A proline followed by three glycines marks one edge of the binding site on ferrous iron transport protein A from Clostridia. Beside this loop, the target's strands present a largely hydrophobic surface, bordered by arginines and acidic residues. The binder is a 70-residue minibinder that meets this surface with its own strands and loops.

The target sequence is: MYDLWGVGVGLSARIKTHDNSPENAAMRRRLMDIGFTEGAEIECVLAAPGGGIKAYLVRGSVIALREGDARLIKTGEAYAK

The starting binder sequence is: LMEQILARAREEAAARGFDPDSVRPIDMSPGAPLVGVAAPKSPERRDRAVAWFDAETGEFLSFQTFVLRR

Backbone model:
């Protein structure tokens, strides 16, 4: 199973599911409200200087996530559009 | 602090040919750098920009660009 952090800059993936751990429920809710929902196509557009954070394009908006939060989002295999 | 970050992001965007009025803050992860996103004035341009700032100090870190997919 792949996750959003594993999507390289310039690549895209579709969300399959989210980590369902109770300790992540608030972040999971926020991510889904923004558009990180099952079936959504997400593109990684930038990696932050110093590492550990990537910017993603979702529903036409750019959202920055650190590695730990991005790994909560499980995806299919990354692809080039 | 946020107003200072946005003012700097608009300044950096303008200096690089992006529309300073298009700058919006984006920040999802606690402790992550603050992010200002900018677009060009011309609707036909497909490039966009992100300005990164230190979340604790407000220091400008970097200005990066990317291209929306064709």
């Amino acid at each position: 199973m792949y996750d959003l952090w594993g999507v390289g800059v310039g690549l895209s993936a579709r969300i399959k599911t989210h980590d369902n751990s109770p300790e992540n429920a608030a972040m999971r809710r926020r991510l889904m409200d923004i558009g990180f929902t099952e079936g959504a196509e997400i593109e990684c557009v930038l990696a932050a200087p110093g590492g550990g954070i990537k910017a993603y394009l979702v529903r036409g908006s750019v959202i920055a996530l650190r590695e730990g939060d991005a790994r909560l989002i499980k995806t299919g295999e990354a692809y080039a559009k | 602090l946020m107003e200072q970050i946005l003012a700097r992001a608009r300044e950096e965007a303008a200096a690089r040919g992006f529309d300073p009025d298009s700058v919006r803050p984006i920040d999802m992860s606690p402790g992550a750098p603050l992010v200002g996103v900018a677009a060009p004035k011309s609707p036909e341009r497909r490039d966009r920009a992100v300005a990164w700032f230190d979340a604790e100090t407000g220091e400008f870190l970097s200005f990066q660009t990317f291209v929306l997919r064709r």

All structures and effects on binding described here are computed predictions, not laboratory measurements. Each step makes a few replacements in the current lead, the best binder so far.

The first step applies p.Ser29Met + p.Ser62Asp + p.Arg69Ala, and predicted binding is unchanged. The binder's Ser29 hydrogen-bonds to target Asp69 and the backbone of target Arg66, whereas methionine rests against target Met27 and Leu65. Binder position 62 still touches target Pro49, and Ala69 removes a positive charge near target Lys81 but nearly loses target Glu43. Gains and losses may cancel, and the starting design remains the lead.

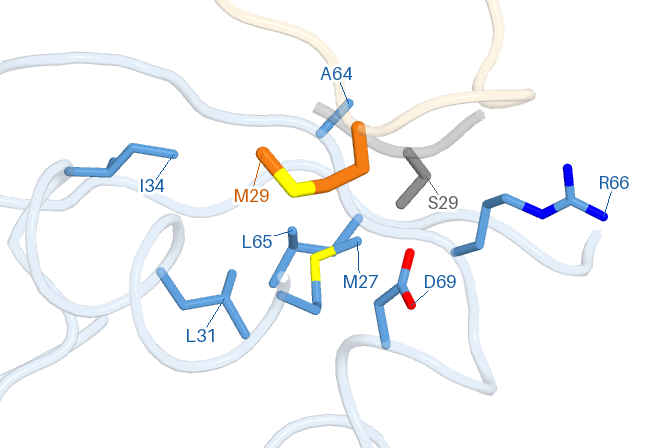
The p.Ser29Met replacement near target Met27, Leu65, Arg66 and Asp69, with the old side chain gray, the new one orange and target residues blue. Each close-up shows one of several predicted models, with close polar atoms joined by dashes; the text goes by what most predictions agree on, which may be fewer bonds.

With p.Ile26His + p.Phe66Glu + p.Leu68Ile, the modelled interaction gets much weaker. The original residues all cover hydrophobic parts of the target: Ile26 lies on Val62 and Ile63, Phe66 on Val45, Leu46 and Val62, and Leu68 on Leu57. Polar or charged groups plausibly suit this surface poorly, but the variant cannot be placed reliably, so its contacts are unknown. It is dropped.

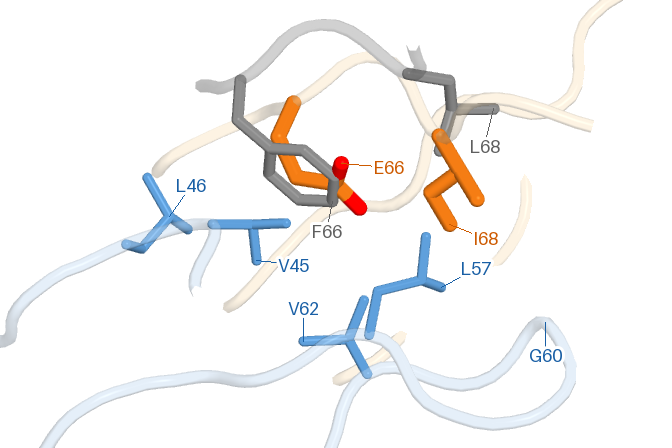
The p.Phe66Glu and p.Leu68Ile replacements with target Val45, Leu46, Leu57 and Val62.

Next, p.Val35Ile + p.Val50Tyr + p.Gln64Val is predicted to diminish binding sharply. In the lead, binder Val50 and Gln64 both touch target Leu46, and the glutamine hydrogen-bonds to the backbone of target Ala47. Valine's side chain cannot form that bond, and tyrosine may crowd the leucine, though there is no dependable model of the complex to check. The lead stands.

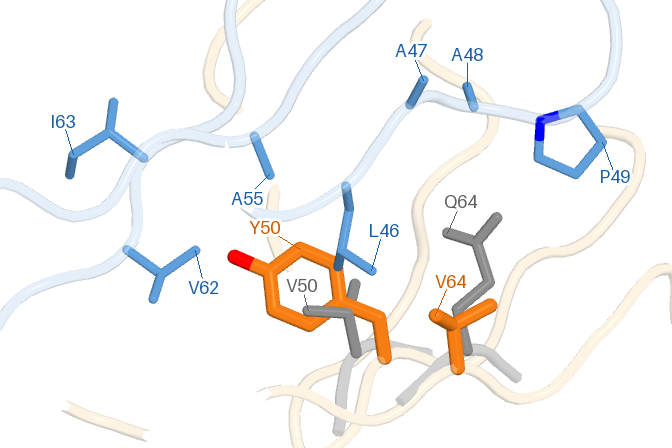
The p.Val50Tyr and p.Gln64Val replacements beside target Leu46 through Pro49.

The variant p.Asp27Glu + p.Ala32Ser is expected to be a much stronger binder. Binder Asp27 only grazes target Arg30, but Glu27, one methylene longer, lies against target Ile34 and Ile63 and forms a backbone-to-backbone hydrogen bond with target Ala64. Binder Ser32 meets target Arg66. Neighbouring residues gain contacts with target Ile53 and Leu65, while some others disappear, including a hydrogen bond from the binder's Met28 backbone to target Arg30. The whole loop seems to settle into a better fit, and this variant becomes the current lead.

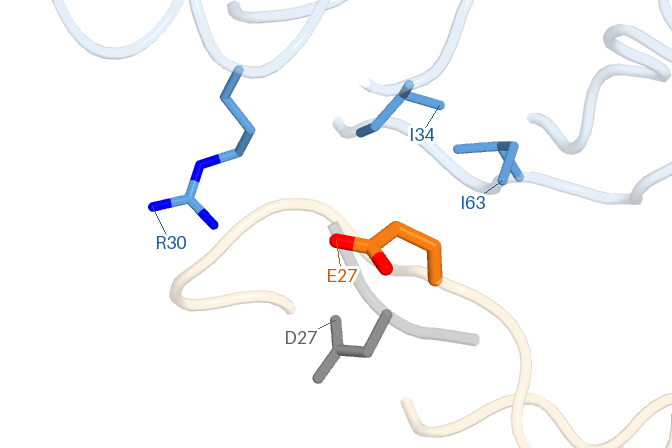
The p.Asp27Glu replacement with target Arg30, Ile34 and Ile63.

For p.Trp52Met + p.Ser62Ala + p.Phe66Trp, the predicted effect is strongly negative. The binder's Trp52 spreads its broad ring across target Ala48, Pro49, Ala55 and Ala64. Methionine probably cannot cover that area, while tryptophan may be too bulky in place of Phe66. No trustworthy binding geometry emerges to separate these explanations, and the set is discarded.

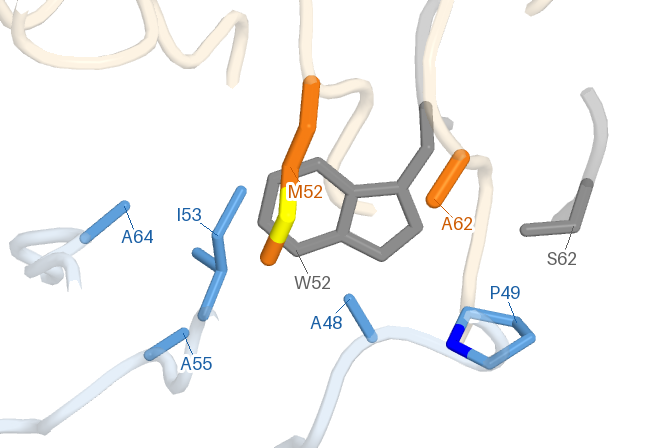
The p.Trp52Met and p.Ser62Ala replacements near target Ala48, Pro49, Ile53, Ala55 and Ala64.

After p.Ser62Glu + p.Arg69Pro, predicted binding is improved. Binder Glu62 makes fuller contact with target Pro49 than serine does. At binder position 69, a salt bridge to target Glu43 gives way to proline's contact with target Leu57. Exposed salt bridges often contribute little because water competes for both charges, so the exchange may be favorable. Both replacements are carried forward.

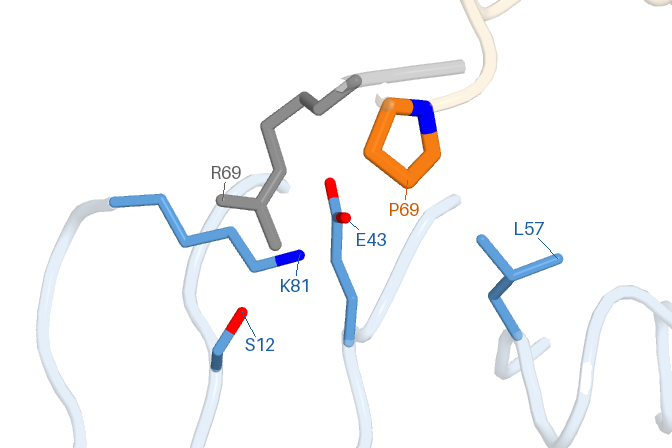
The p.Arg69Pro replacement with target Glu43, Leu57 and Lys81.

The set p.Ala38Gly + p.Pro40Ala + p.Glu56Arg is predicted to boost binding. None of these positions touches the target consistently, before or after. Elsewhere, binder Trp52 gains contact with target Ala55, and binder Met28 loses target Ile53. These shifts do not clearly explain the result, but all three replacements join the lead.

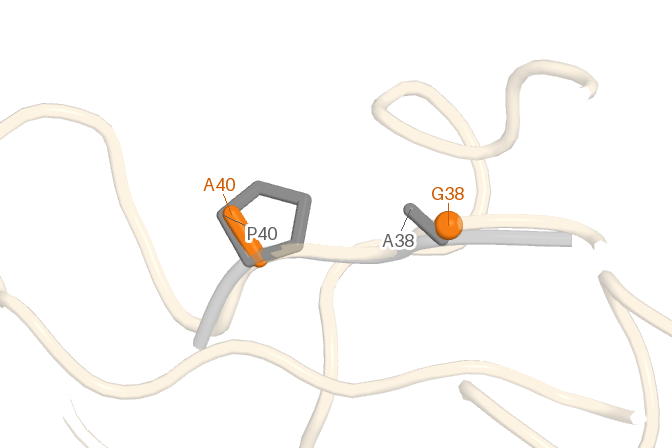
The p.Ala38Gly and p.Pro40Ala replacements, with no target residue near enough to show.

Under p.Glu11Arg + p.Val35Ala + p.Arg45Ser, the modelled interaction stays about as strong. Neither the old nor the new residues make lasting contact with the target, which fits a neutral result. The current lead is retained.

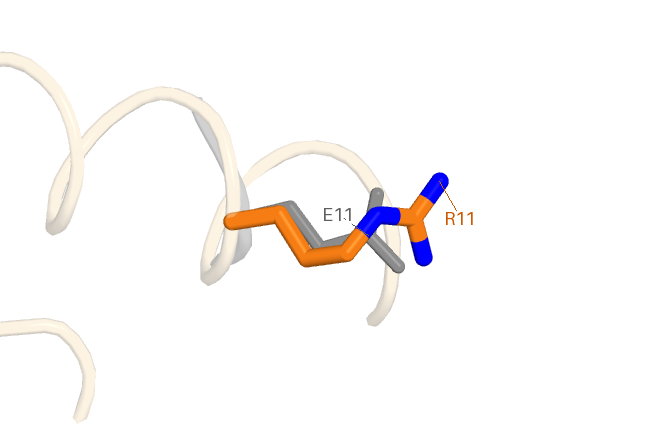
The p.Glu11Arg replacement, with no target residue within drawing range.

Trying p.Phe18Trp + p.Leu61Val leaves predicted binding essentially unchanged. Binder position 18 is off the interface, while Val61 sits more firmly on target Pro49 than leucine does. Binder Ser32 gains contact with target Arg66, but binder Trp52 loses target Ala55, perhaps an even trade. Neither replacement is kept.

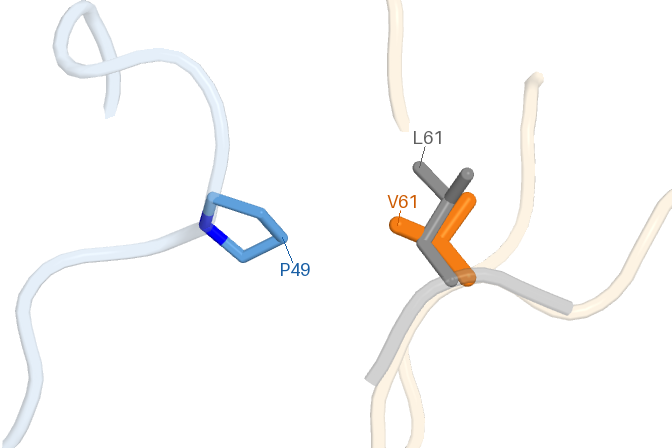
The p.Leu61Val replacement beside target Pro49.

With p.Pro33Asp + p.Glu62Asp + p.Arg70Gln, the modelled interaction gets stronger. Binder Asp33 largely gives up proline's contact with target Ile53, and binder Met28 regains its own. Binder Asp62 rests on target Pro49, which the glutamate only brushes in the current lead, and position 70 stays off the interface. Local repacking may be responsible, although no single replacement can be credited. This becomes the new lead.

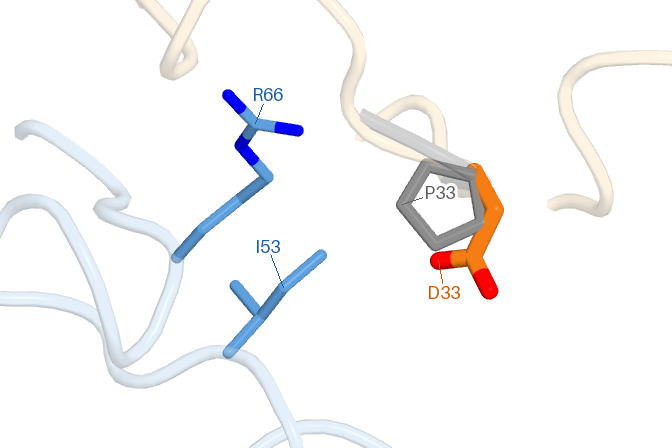
The p.Pro33Asp replacement with target Ile53 and Arg66.

The pair p.Ser32Ala + p.Arg56Glu has a neutral predicted effect. Binder Ala32 leans on target Arg66, which the serine now only skims, and position 56 has no stable partner either way. Both replacements restore starting residues, which suggests that the earlier gains owe more to the changes accompanying Ser32 and Arg56, notably Glu27. The lead keeps its serine and arginine.

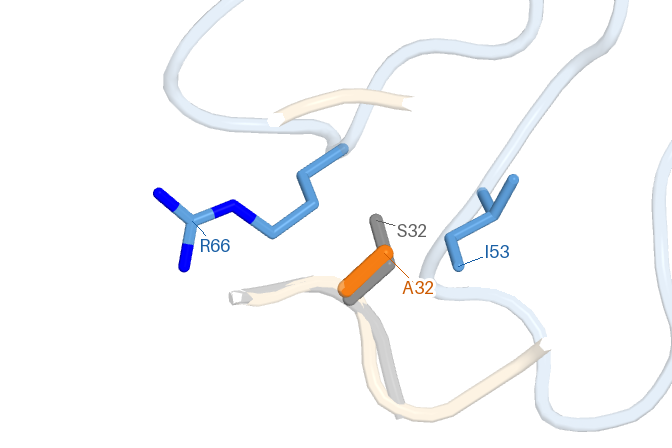
The p.Ser32Ala replacement near target Ile53 and Arg66.

After p.Gln64Phe + p.Phe66Met, predicted binding is greatly reduced. Binder Phe64 touches target Pro49 but gives up glutamine's contact with target Leu46 and its hydrogen bond to target Ala47. Binder Met66 no longer reaches target Val62. Even the unaltered Trp52 shifts, leaving target Ile53, Ala55 and Ala64 for Leu46, so these binder side chains appear to fit as a unit. The pair is rejected.

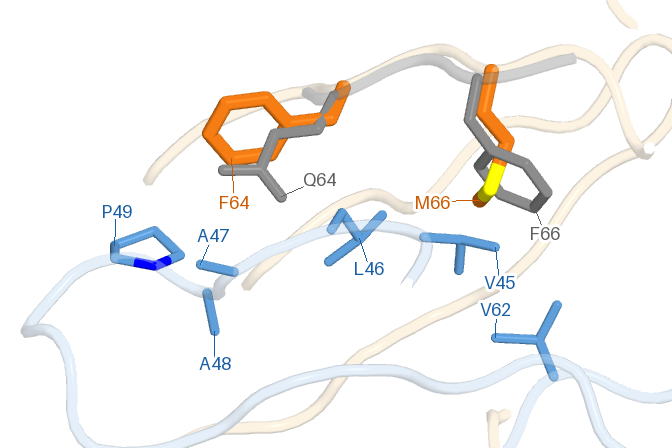
The p.Gln64Phe and p.Phe66Met replacements with target Val45 through Pro49 and Val62.

A design carrying p.Ile26Tyr + p.Leu34Val + p.Phe66Tyr is expected to be a far weaker binder. Its Tyr26 still touches target Val62, but its Tyr66 does not, and the shorter Val34 scarcely reaches target Ile53. Binder Trp52 again loses target Ile53, Ala55 and Ala64. Even conservative changes, such as an added hydroxyl or one carbon fewer, may upset close packing. None is adopted.

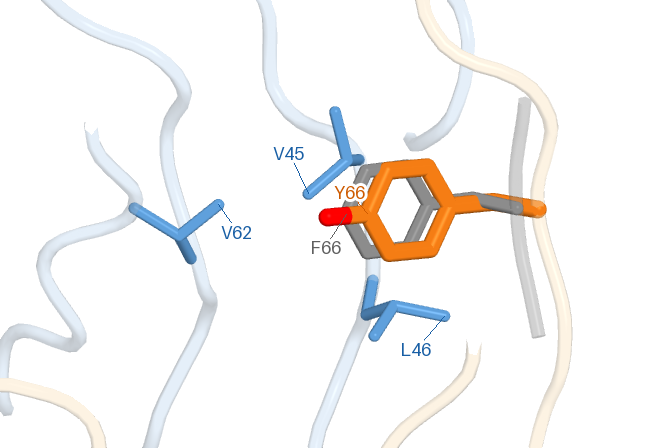
The p.Phe66Tyr replacement beside target Val45, Leu46 and Val62.

For p.Glu27Asp + p.Gln64Asp + p.Pro69Arg, the predicted effect is negative. In the current lead, binder Glu27 forms a salt bridge with target Arg30. Aspartate has the same charge but loses both that bridge and target Ile34, suggesting that reach matters. Binder Asp64 lacks glutamine's side-chain donor and loses the hydrogen bond to target Ala47. Binder Arg69 recovers its salt bridge with target Glu43, apparently without making up the difference, so the lead stays.

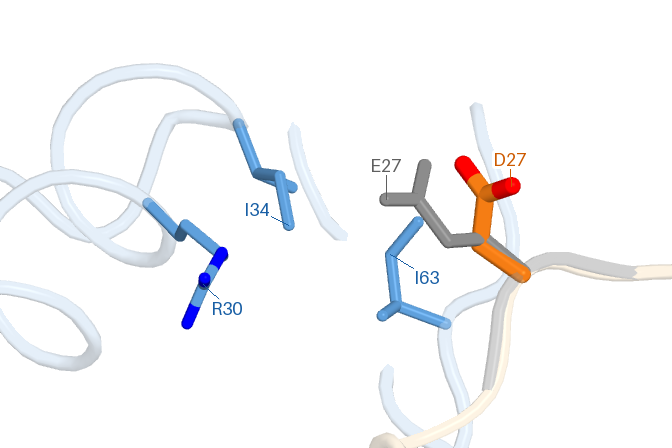
The p.Glu27Asp replacement with target Arg30, Ile34 and Ile63.

Introducing p.Ser29Arg + p.Pro30Glu is predicted to diminish binding greatly. The lead's small Ser29 hydrogen-bonds to target Asp69 and to the backbone at target Ala64 and Arg66. Arginine exchanges this network for a salt bridge to Asp69 and brings its positive charge close to that of Arg66. Binder Glu30 loses proline's contact with target Met27 and its backbone hydrogen bond to Arg66. One new charge pair seems poor compensation, and the variant is set aside.

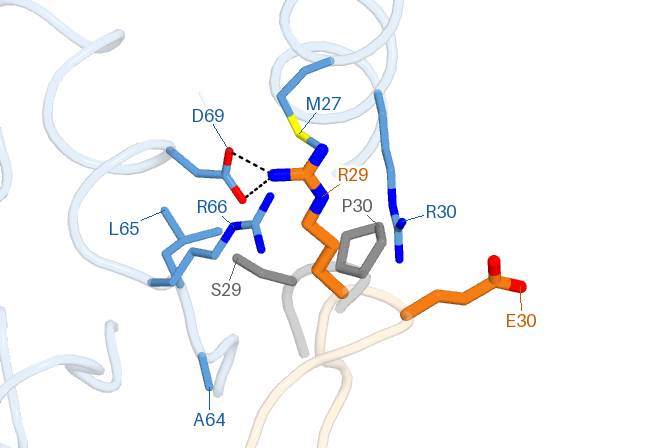
The p.Ser29Arg and p.Pro30Glu replacements near target Met27, Ala64, Arg66 and Asp69.

With p.Glu27Arg + p.Ser32Val + p.Leu68Arg, the modelled interaction gets weaker. Binder Arg27 preserves glutamate's nonpolar contacts and backbone bond but cannot form a salt bridge with target Arg30. Binder Arg68 makes only glancing contact with target Leu57. These losses probably outweigh the additions, which include binder Val32 against target Ile53 and Arg66. The lead is unaltered.

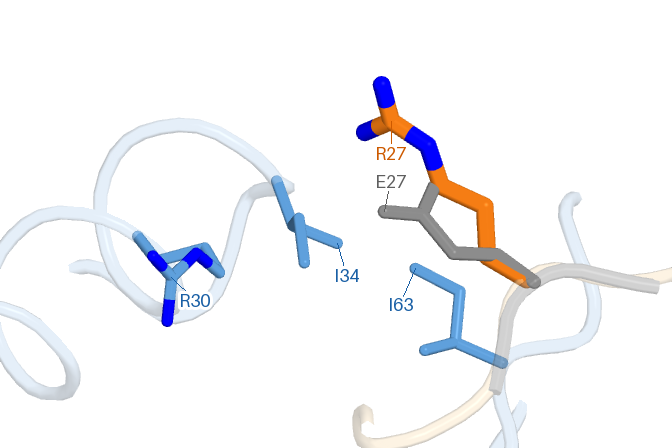
The p.Glu27Arg replacement with target Arg30, Ile34 and Ile63.

Following p.Glu27Tyr + p.Met28Gln + p.Trp52Val, predicted binding is sharply reduced. Binder Tyr27 touches target Arg30 without a salt bridge, and binder Gln28 loses target Ile53. Of the wide target patch under the binder's Trp52, valine reaches only Pro49. Lost hydrophobic coverage is a likely contributor, and the set is not kept.

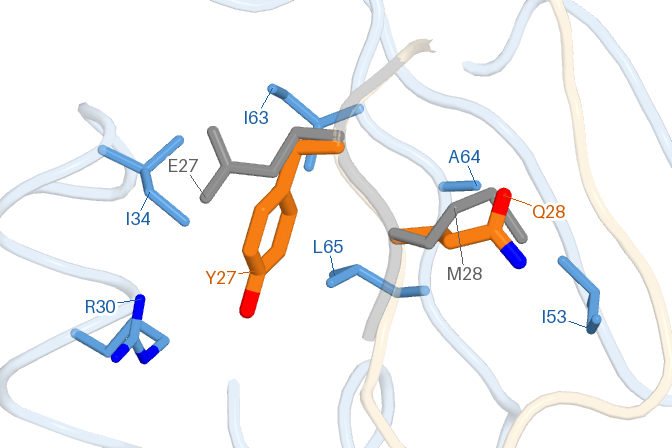
The p.Glu27Tyr and p.Met28Gln replacements near target Arg30, Ile34, Ile53, Ile63 and Ala64.

The combination p.Ser29Thr + p.Pro30Lys + p.Phe66Asn has a strongly negative predicted effect. Its placement on the target is uncertain, so only the old contacts offer clues. It alters the binder loop that hydrogen-bonds to target Arg66 and Asp69, and removes the ring covering target Val45, Leu46 and Val62. Either change could be costly, and the lead holds.

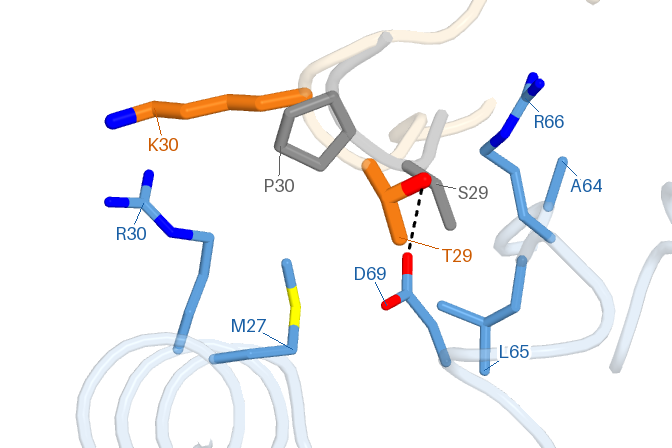
The p.Ser29Thr and p.Pro30Lys replacements with target Met27, Leu65, Arg66 and Asp69.

The variant p.Asp33Ala + p.Val50Thr + p.Gln64Leu is expected to be a weaker binder. Its position 33 remains at the fringe of target Ile53, while the more polar Thr50 nearly loses target Leu46. Binder Leu64 keeps contact with that leucine but lacks the hydrogen bond to target Ala47, which again points to a role for glutamine's amide. These replacements are left out.

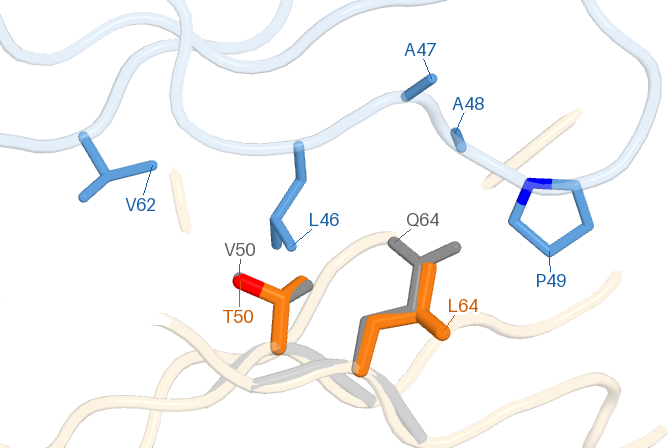
The p.Val50Thr and p.Gln64Leu replacements beside target Leu46 through Pro49 and Val62.

The best design overall is the lead from the tenth step, predicted to bind far better than the start and with a confidently modelled interface. Relative to the starting binder, it carries p.Asp27Glu + p.Ala32Ser + p.Pro33Asp + p.Ala38Gly + p.Pro40Ala + p.Glu56Arg + p.Ser62Asp + p.Arg69Pro + p.Arg70Gln.

Its sequence is: LMEQILARAREEAAARGFDPDSVRPIEMSPGSDLVGVGAAKSPERRDRAVAWFDARTGEFLDFQTFVLPQ

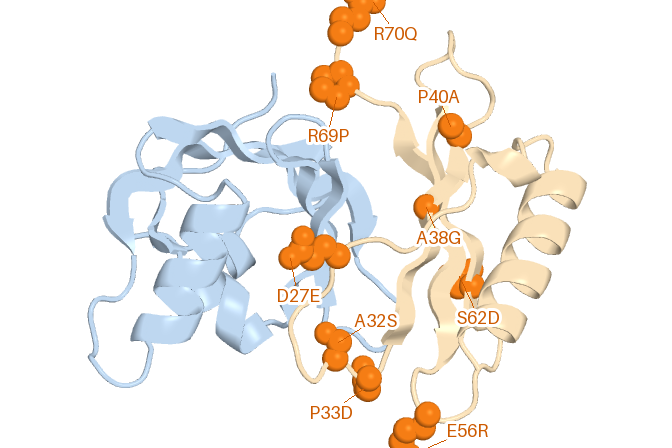
The whole final complex, with the target pale blue, the binder pale orange and side chains that differ from the start as orange spheres.

The predictions favor a binder that holds this target in two ways, although each position's role is inferred from grouped replacements. One is a loop that pairs its backbone with target Ala64. Here the preferred binder residues are Glu27, acidic and long enough to reach target Arg30 and Ile34, followed by hydrophobic Met28, a small hydrogen-bonding Ser29, and Pro30 against target Met27. Methionine at position 29 is tolerated in the starting design, so serine's advantage may depend on how the loop sits.

The other is a closely fitted cover for the target's hydrophobic strands. The predictions favor the broad ring of Trp52 beside target Pro49, a plain phenyl ring at binder position 66, nonpolar Val50, and the amide of Gln64 bonded to the backbone of target Ala47. The binder's nonpolar Ile26, Leu34, Leu68 and Pro69 complete the rim, while positions 32 and 62 accept some variation. The changes to avoid are shrinking Trp52, resizing Phe66 or making it polar, removing the Gln64 amide, and placing positive charge next to target Arg30 or Arg66.